The target is a DUF4440 domain-containing protein from Alphaproteobacteria: MSDLRAELDAWCQSYVAAFNKEDADAIAAHWTFPAVTTQKGRSFAFKSAEHFAKNTGLLLGFYRAQRVHRVERRIEDVLSLHRDAVSMTVADAMFTDDGTEIVHWQAAYVLQRIDGQWKAVMAVADGETDAWAAHGTPLGG

The starting design is an 80-residue minibinder: SDSARVEEIIERVADDFGQQPDLARALKRALRAARRGEFAGPPRSPQERRNRAFAREIKRFLRDMLPPDEFELLERSLRR

Computed backbone of the complex, before any changes:
Amino acid sequence: MSDLRAELDAWCQSYVAAFNKEDADAIAAHWTFPAVTTQKGRSFAFKSAEHFAKNTGLLLGFYRAQRVHRVERRIEDVLSLHRDAVSMTVADAMFTDDGTEIVHWQAAYVLQRIDGQWKAVMAVADGETDAWAAHGTPLGG
Amino acid sequence: SDSARVEEIIERVADDFGQQPDLARALKRALRAARRGEFAGPPRSPQERRNRAFAREIKRFLRDMLPPDEFELLERSLRR
């Protein structure tokens, strides 16, 4: 019996592994396009994996500048919207190479199962945005 | 002028990064700080060290993204 939670956990672990390897193309491969991210009442649409991966490359550079070495993610809740569609909330944390926590936040995703694989189509990024602001992001204000 | 053209490049690059809008804002600030010579000498704080590290990451990223003539113009403007 396939457990929806186990499938989503595998997606999360694969996604986090791609971040830990700083592999922007592998990160983008977890998404379907067009895709949307939202934060602070604004939406941004990504039309392709290439566009998403380029944006992810700069994000990875930001993480390196903050001395992020490792990302961890835990699923908090799952809402089944359809047998092939879910919304999912997660708790994320980032650590230095010596294991010191830098930031943590909550995020949300909408995922769809496409051709047997779970893909993100939307993310709510307010939690990460707030966490970096509270941490005093470089020149963020 | 070269200064105005560099500002146009910075604005255009920042407009392409909507995945994290505050990240786009941080990108503009890091590049402008570097152009103003704010990173000359040793870093004065942990925050300044992180800002410099981000500016270096942005420069590496932009080398691959910008036409060579635009990158050269930007790079010259960062050498204060």
């Amino acid at each position: 019996m396939s457990d929806l939670r186990a499938e989503l956990d595998a997606w999360c672990q694969s996604y986090v592994a791609a971040f830990n390897k700083e592999d922007a193309d592998a990160i983008a491969a977890h998404w379907t396009f067009p895709a949307v991210t939202t934060q602070k009442g604004r939406s941004f649409a990504f039309k392709s994996a290439e566009h998403f991966a380029k944006n992810t490359g700069l994000l990875l550079g930001f993480y390196r500048a903050q001395r992020v070495h490792r990302v961890e993610r835990r699923i908090e809740d799952v809402l089944s919207l359809h047998r092939d569609a879910v919304s999912m909330t997660v708790a994320d944390a980032m650590f230095t190479d010596d294991g010191t926590e830098i930031v943590h936040w909550q995020a949300a995703y909408v995922l769809q199962r496409i051709d047997g694989q779970w893909k993100a189509v939307m993310a709510v990024a307010d939690g990460e945005t707030d966490a970096w602001a509270a941490h005093g992001t470089p020149l963020g204000g | 002028s070269d200064s105005a053209r560099v500002e146009e490049i910075i604005e255009r690059v920042a407009d392409d990064f909507g995945q994290q809008p505050d990240l786009a804002r941080a990108l503009k600030r890091a590049l402008r700080a570097a152009r103003r010579g704010e990173f000359a000498g040793p870093p004065r704080s942990p925050q300044e060290r992180r800002n410099r590290a981000f500016a270096r990451e942005i420069k590496r990223f932009l080398r691959d993204m910008l036409p060579p003539d635009e990158f050269e113009l930007l790079e010259r403007s960062l050498r204060r």

The site spans a target helix from H51 to Q66, neighboring strands bearing T37, Q39, F44 and F46, and a tail from G136 to G141. All structures and binding effects here are predicted by computation, not measured in a laboratory. Each mutant is compared with its parent, the best design so far, and every change is in the binder.

## Mutant 1: F61N

The binder's F61 lies against target K54, G57 and L58. Does F61N give better affinity than the parent has?

No, predicted affinity is poorer. Asparagine keeps only L58, probably because a small polar group cannot cover the helix as the ring does.

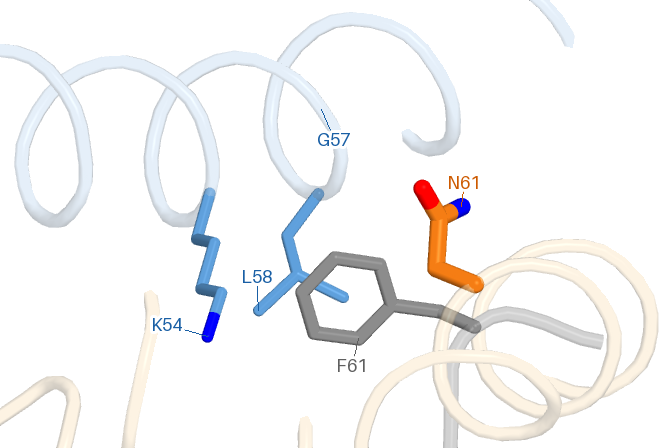
F61N beside target K54, G57 and L58, with the old side chain gray, the new one orange and target residues blue. In every panel, a dashed line is a polar contact in that particular model; some don't hold up in repeat predictions, and the text doesn't count them.

## Mutant 2: R29L+E57P

The binder's R29 hydrogen-bonds to the backbone of target G140, while its E57 meets target G61 and forms a salt bridge with R64. Would you call R29L+E57P a gain or a loss?

Seemingly a large loss, with no reliable binding pose predicted. Both polar groups disappear and proline may disrupt the third helix, but the effects cannot be separated.

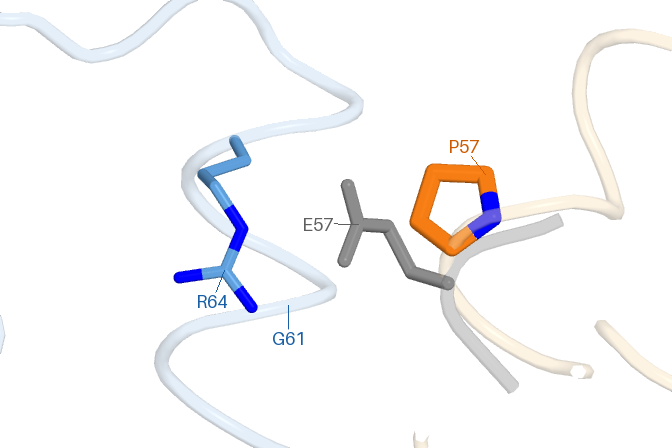
E57P, laid onto the parent's pose, near target G61 and R64.

## Mutant 3: L23E

The binder's L23 nestles among target L58, L59 and F62. If L23E were adopted, would it be worth keeping?

No, predicted binding declines sharply, and the binder's placement becomes uncertain. Burying a charge among these greasy side chains is probably costly.

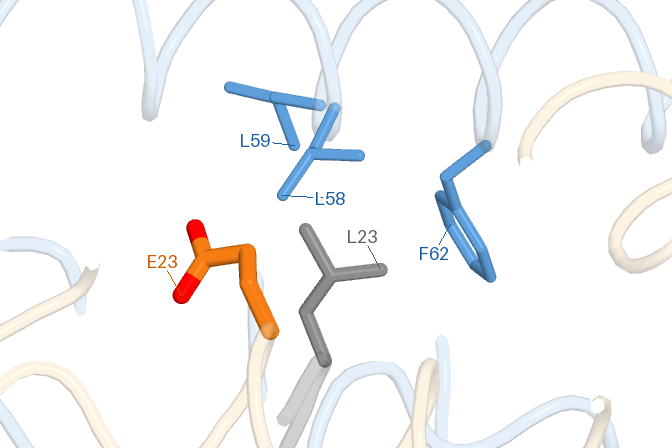
L23E with target L58, L59 and F62.

## Mutant 4: L23E+R29N+A30S

Here the binder's L23 and R29 change along with A30, which has no steady target contact. Is there any binding benefit from L23E+R29N+A30S?

None; it is a predicted liability. E23 leaves the hydrophobic patch for target L139, N29 loses the bond to G140, and S30 only grazes P138. Glutamate again seems a poor fit, though the other changes may contribute.

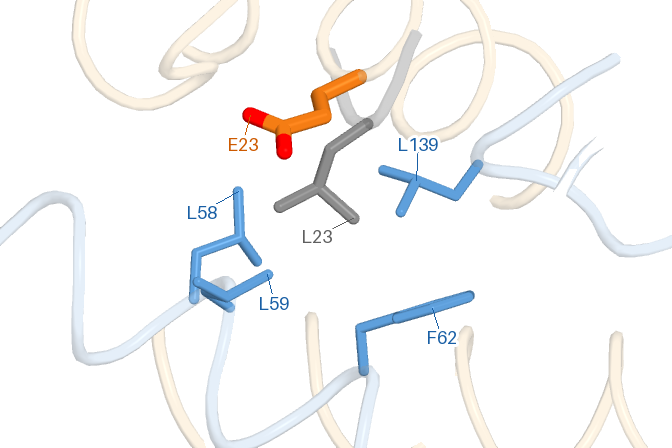
L23E with target L58, L59, F62 and L139.

## Mutant 5: D16W+F54Y

The binder's D16 hydrogen-bonds through its backbone to target N55, and its F54 rests on target L58, G61 and F62. Would D16W+F54Y be a step backward?

Yes, modelled binding worsens greatly, leaving no trustworthy pose. A buried hydroxyl or a bulky tryptophan could be responsible.

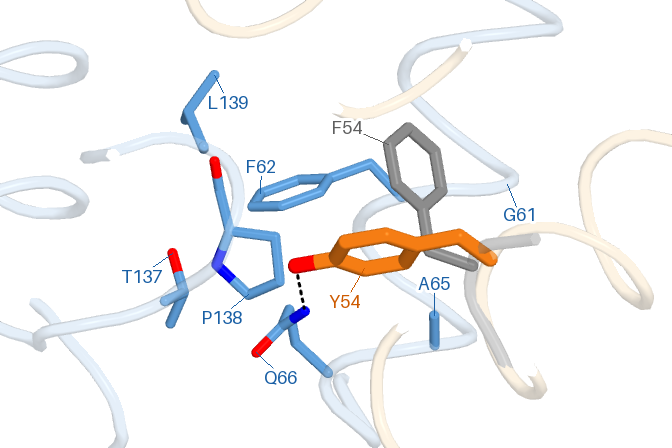
F54Y near target G61, F62 and P138.

## Mutant 6: S1G+S3D+Q19E

The binder's S1 and S3 make no lasting target contact; its Q19 touches target F46 and N55 and hydrogen-bonds to T56. Is S1G+S3D+Q19E a tighter or a looser binder?

Tighter, by prediction, and it becomes the parent. E19 lies against target F44, F46 and H51, hydrogen-bonding to the histidine, while the binder's Q20 gains hydrogen bonds to target N55. This rearranged loop may explain the gain, although no change is tested alone.

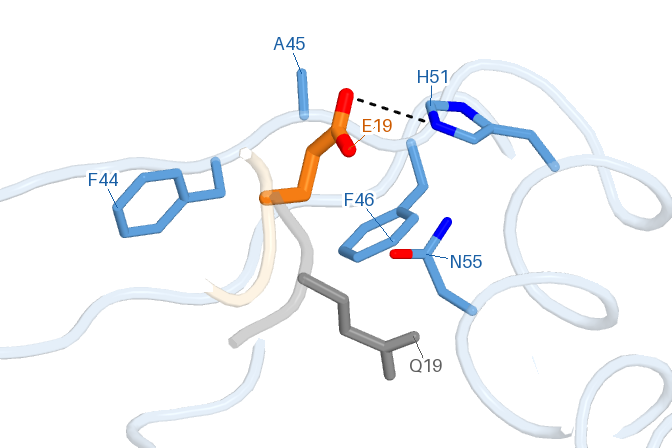
Q19E near target F44, F46, H51 and N55, with the old binder laid onto the new pose.

## Mutant 7: L23Y+R50K

The binder's L23 now touches target L139 as well as L58, L59 and F62; its R50 hydrogen-bonds to target Q66 and the G136 backbone. Does L23Y+R50K improve affinity?

No, computed affinity falls. Y23 loses target L58 and F62, and K50 stays beside Q66 without either hydrogen bond. Poorer fit at either position could explain it.

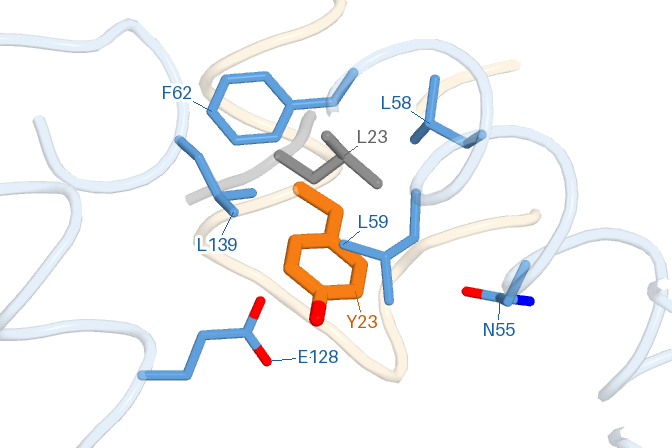
L23Y with target L58, L59, F62 and L139.

## Mutant 8: E57Q

The binder's E57 pairs with target R64 beside G61. In your view, is E57Q a gain or a loss?

A large predicted loss. Glutamine touches both residues but forms no salt bridge, and the binder's Q20 loses its bonds to target N55. Since the shape barely changes, the negative charge probably matters.

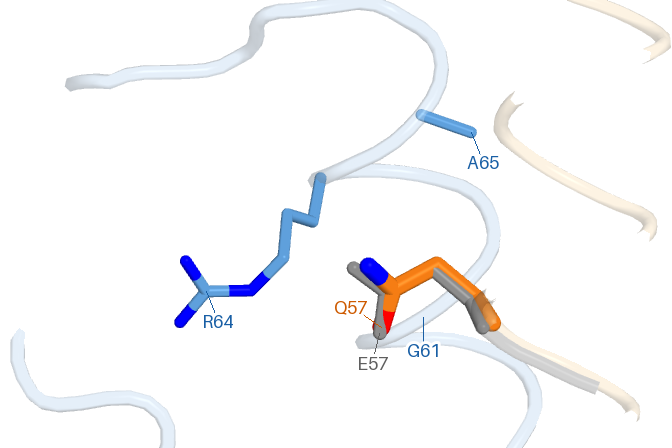
E57Q with target G61, R64 and A65.

## Mutant 9: D22Y

The binder's D22 forms a salt bridge with target K40 and touches L139. Would D22Y be worth keeping?

No, predicted binding declines. Tyrosine lies against target Q39 instead, which apparently does not repay the lost charge pair.

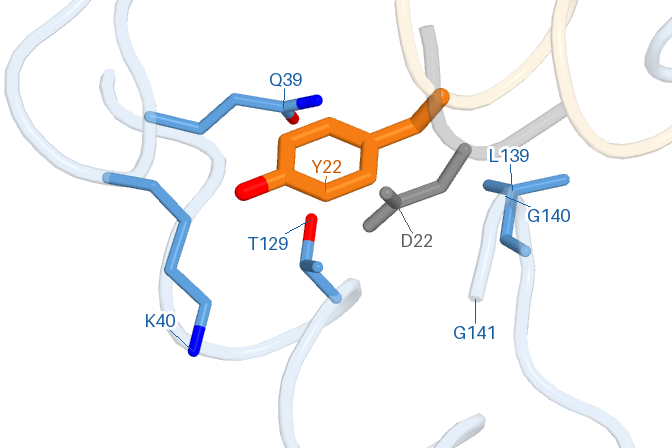
D22Y near target Q39, K40 and L139.

## Mutant 10: L23Y+F54L+E57D

The binder's L23 and F54 share target L58 and F62, and its E57 pairs with target R64. Is any benefit expected from L23Y+F54L+E57D?

None; it is a severe predicted liability, with no dependable pose. The hydrophobic contact is reshaped and the acid shortened together, so blame cannot be assigned.

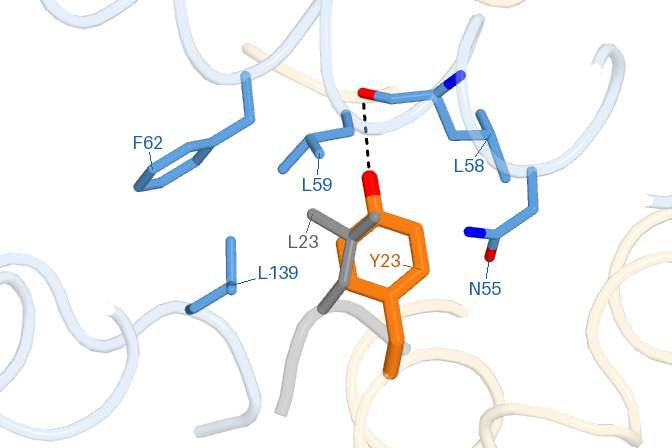
L23Y with target L58, L59, F62 and L139.

## Mutant 11: L27Y+I58F+F61T

The binder's L27 and F61 both contact target L58, which its I58 just brushes. Would L27Y+I58F+F61T set the binder back?

Yes, far back in the prediction, which finds no convincing placement. The new rings may crowd target L58, or threonine may leave it poorly covered.

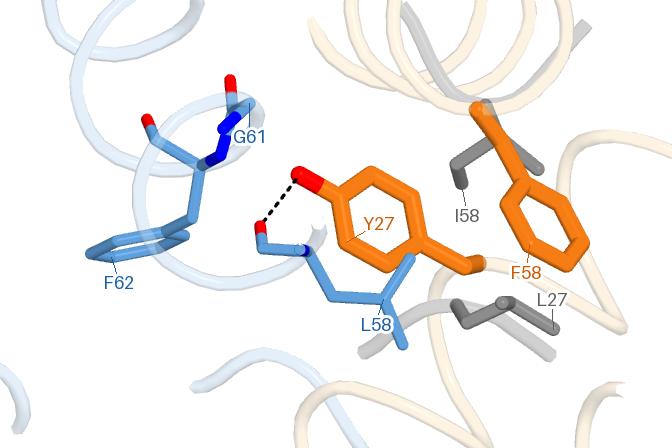
L27Y and I58F near target L58, G61 and F62.

## Mutant 12: F39Y

The binder's F39 sits in a loop with no steady target contact. Does F39Y bind more tightly or more loosely?

More tightly, as modelled, so it is carried forward. Tyrosine makes no steady contact either. The binder's R25 moves away from like-charged target K40, but the contacts offer no clear explanation.

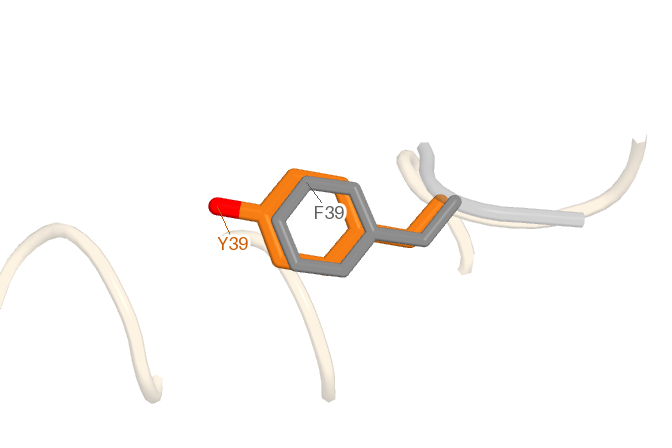
F39Y, with no target residue close enough to draw.

## Mutant 13: F17M

The binder's F17 covers target K54, N55 and L58. Does F17M give better affinity?

No, predicted affinity is far poorer. Methionine retains only L58, and the binder's Q20 loses its bonds to target N55. The rigid ring probably helps position this loop.

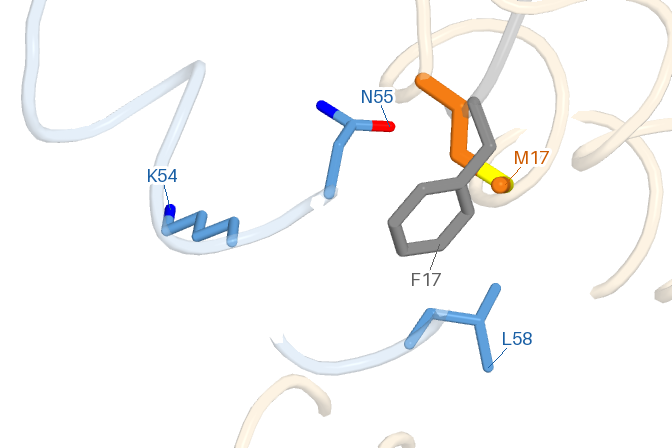
F17M with target K54, N55 and L58.

## Mutant 14: Q47R

The binder's Q47 skims target G136. Would you judge Q47R a gain or a loss?

Seemingly neither; the prediction is a wash, and the parent stays. Arginine rests against G136 and hydrogen-bonds to its backbone, but a bond at this edge may merely replace one to water.

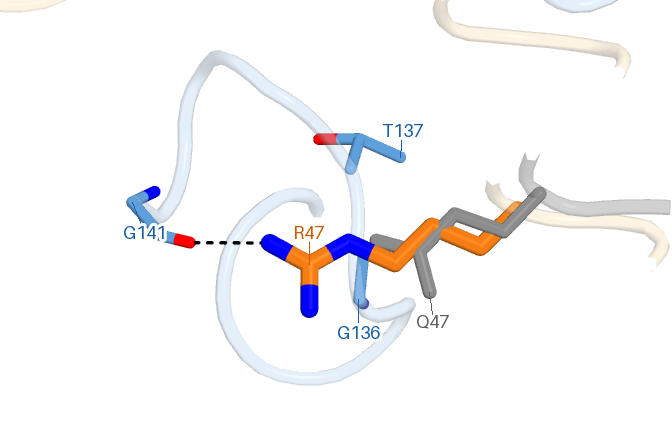
Q47R near target G136, T137 and G141.

## Mutant 15: A30V

The binder's A30, in the second helix, has no lasting target contact. If A30V were adopted, would it be worth keeping?

Yes, predicted binding improves, making this the parent. Valine reaches target P138, plausibly filling a small nonpolar gap, even though the binder's R25 again nears target K40.

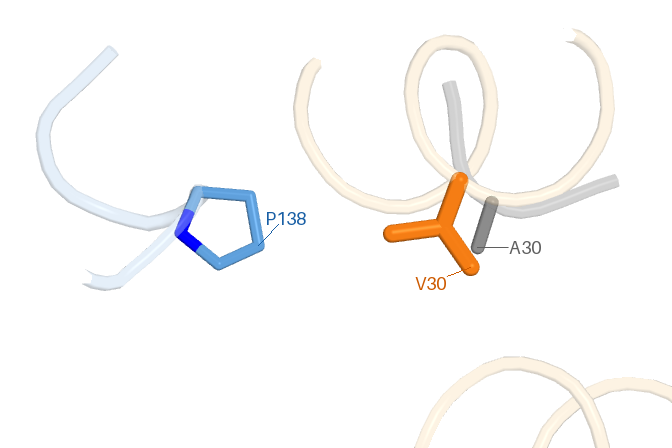
A30V beside target P138.

## Mutant 16: P21M+L23Y+R50L

The binder's P21 touches target F44, its L23 sits in the hydrophobic patch, and its R50 hydrogen-bonds to target Q66. Does any benefit come from P21M+L23Y+R50L?

No, it is a large predicted liability. M21 only brushes target T37, Q39 and F44, Y23 again loses L58 and F62, and L50 meets Q66 and R67 without a hydrogen bond. Any of these could contribute.

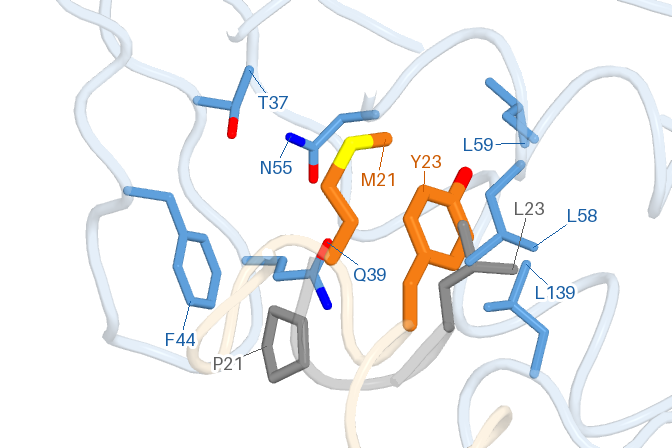
L23Y and P21M near target F44, L58, L59 and L139.

## Mutant 17: Q47R

In the current parent, the binder's Q47 rests against target G136. Would Q47R be a step backward here?

No, the prediction is more like standing still, and glutamine stays. The hydrogen bond to the G136 backbone reappears and again seems to add little.

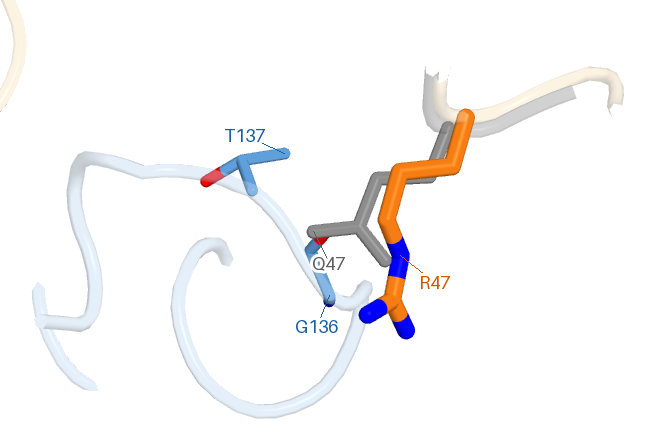
Q47R with target G136 and T137.

## Mutant 18: E19L+L27A

The binder's E19 touches target F44 and F46 and hydrogen-bonds to H51; its L27 contacts target L58. Is E19L+L27A tighter or looser than the parent?

Tighter, by prediction, and both changes are kept. L19 lies against target N55 and L58, while A27 scarcely reaches L58. The binder's F17 leaves the target helix, its G18 backbone bonds to target H51, and its Q20 bonds to target T37. Leucine seems to take over the role of F17, perhaps in room freed by alanine, but neither change is isolated.

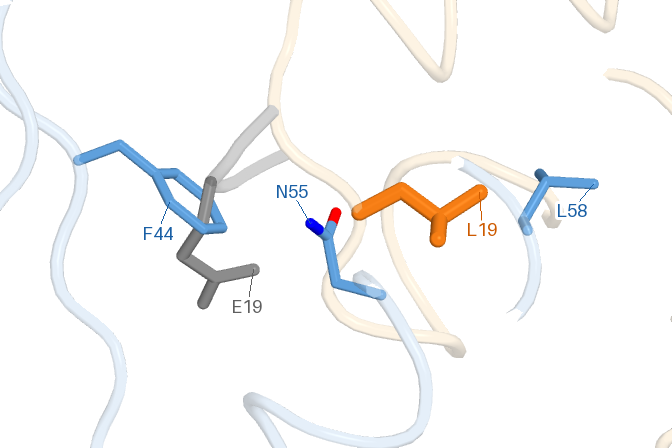
E19L near target F44, N55 and L58, with the old binder laid onto the new pose.

## What this target wants

The best design carries S1G+S3D+Q19L+L27A+A30V+F39Y and is predicted to bind far better than the start, with a confidently modelled interface: GDDARVEEIIERVADDFGLQPDLARAAKRVLRAARRGEYAGPPRSPQERRNRAFAREIKRFLRDMLPPDEFELLERSLRR

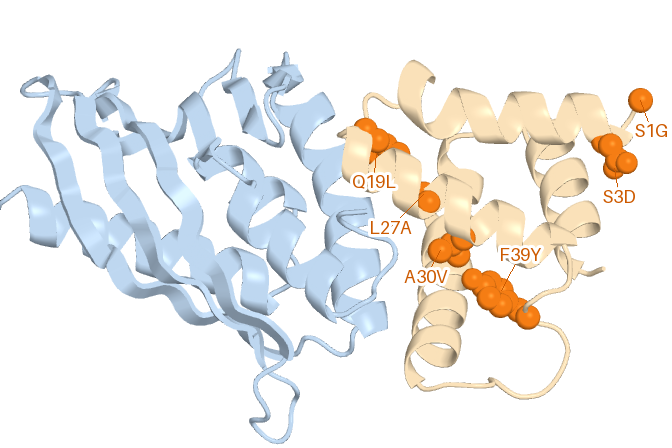
The final complex, with the target pale blue, the binder pale orange and side chains that differ from the start as orange spheres.

The predictions favor nonpolar cover over the target's L58, L59 and F62. On the binder, that means leucine at 23, phenylalanine at 54 and 61, and a hydrophobic residue from the first loop, either F17 or, alongside A27, L19. Valine at binder position 30 extends the cover to target P138.

Around this center, they favor binder acids at 22 and 57, facing target K40 and R64. The best design also keeps hydrogen bonds from its Q20 to target T37 and N55 and from its R50 to target Q66, though neither binder residue is changed alone. Binder position 47 accepts glutamine or arginine equally.

The predictions discourage removing either salt bridge, placing a charge at binder position 23, or swapping F61 for a small polar residue. Tyrosine at 23 also fares poorly, though always in company with other changes.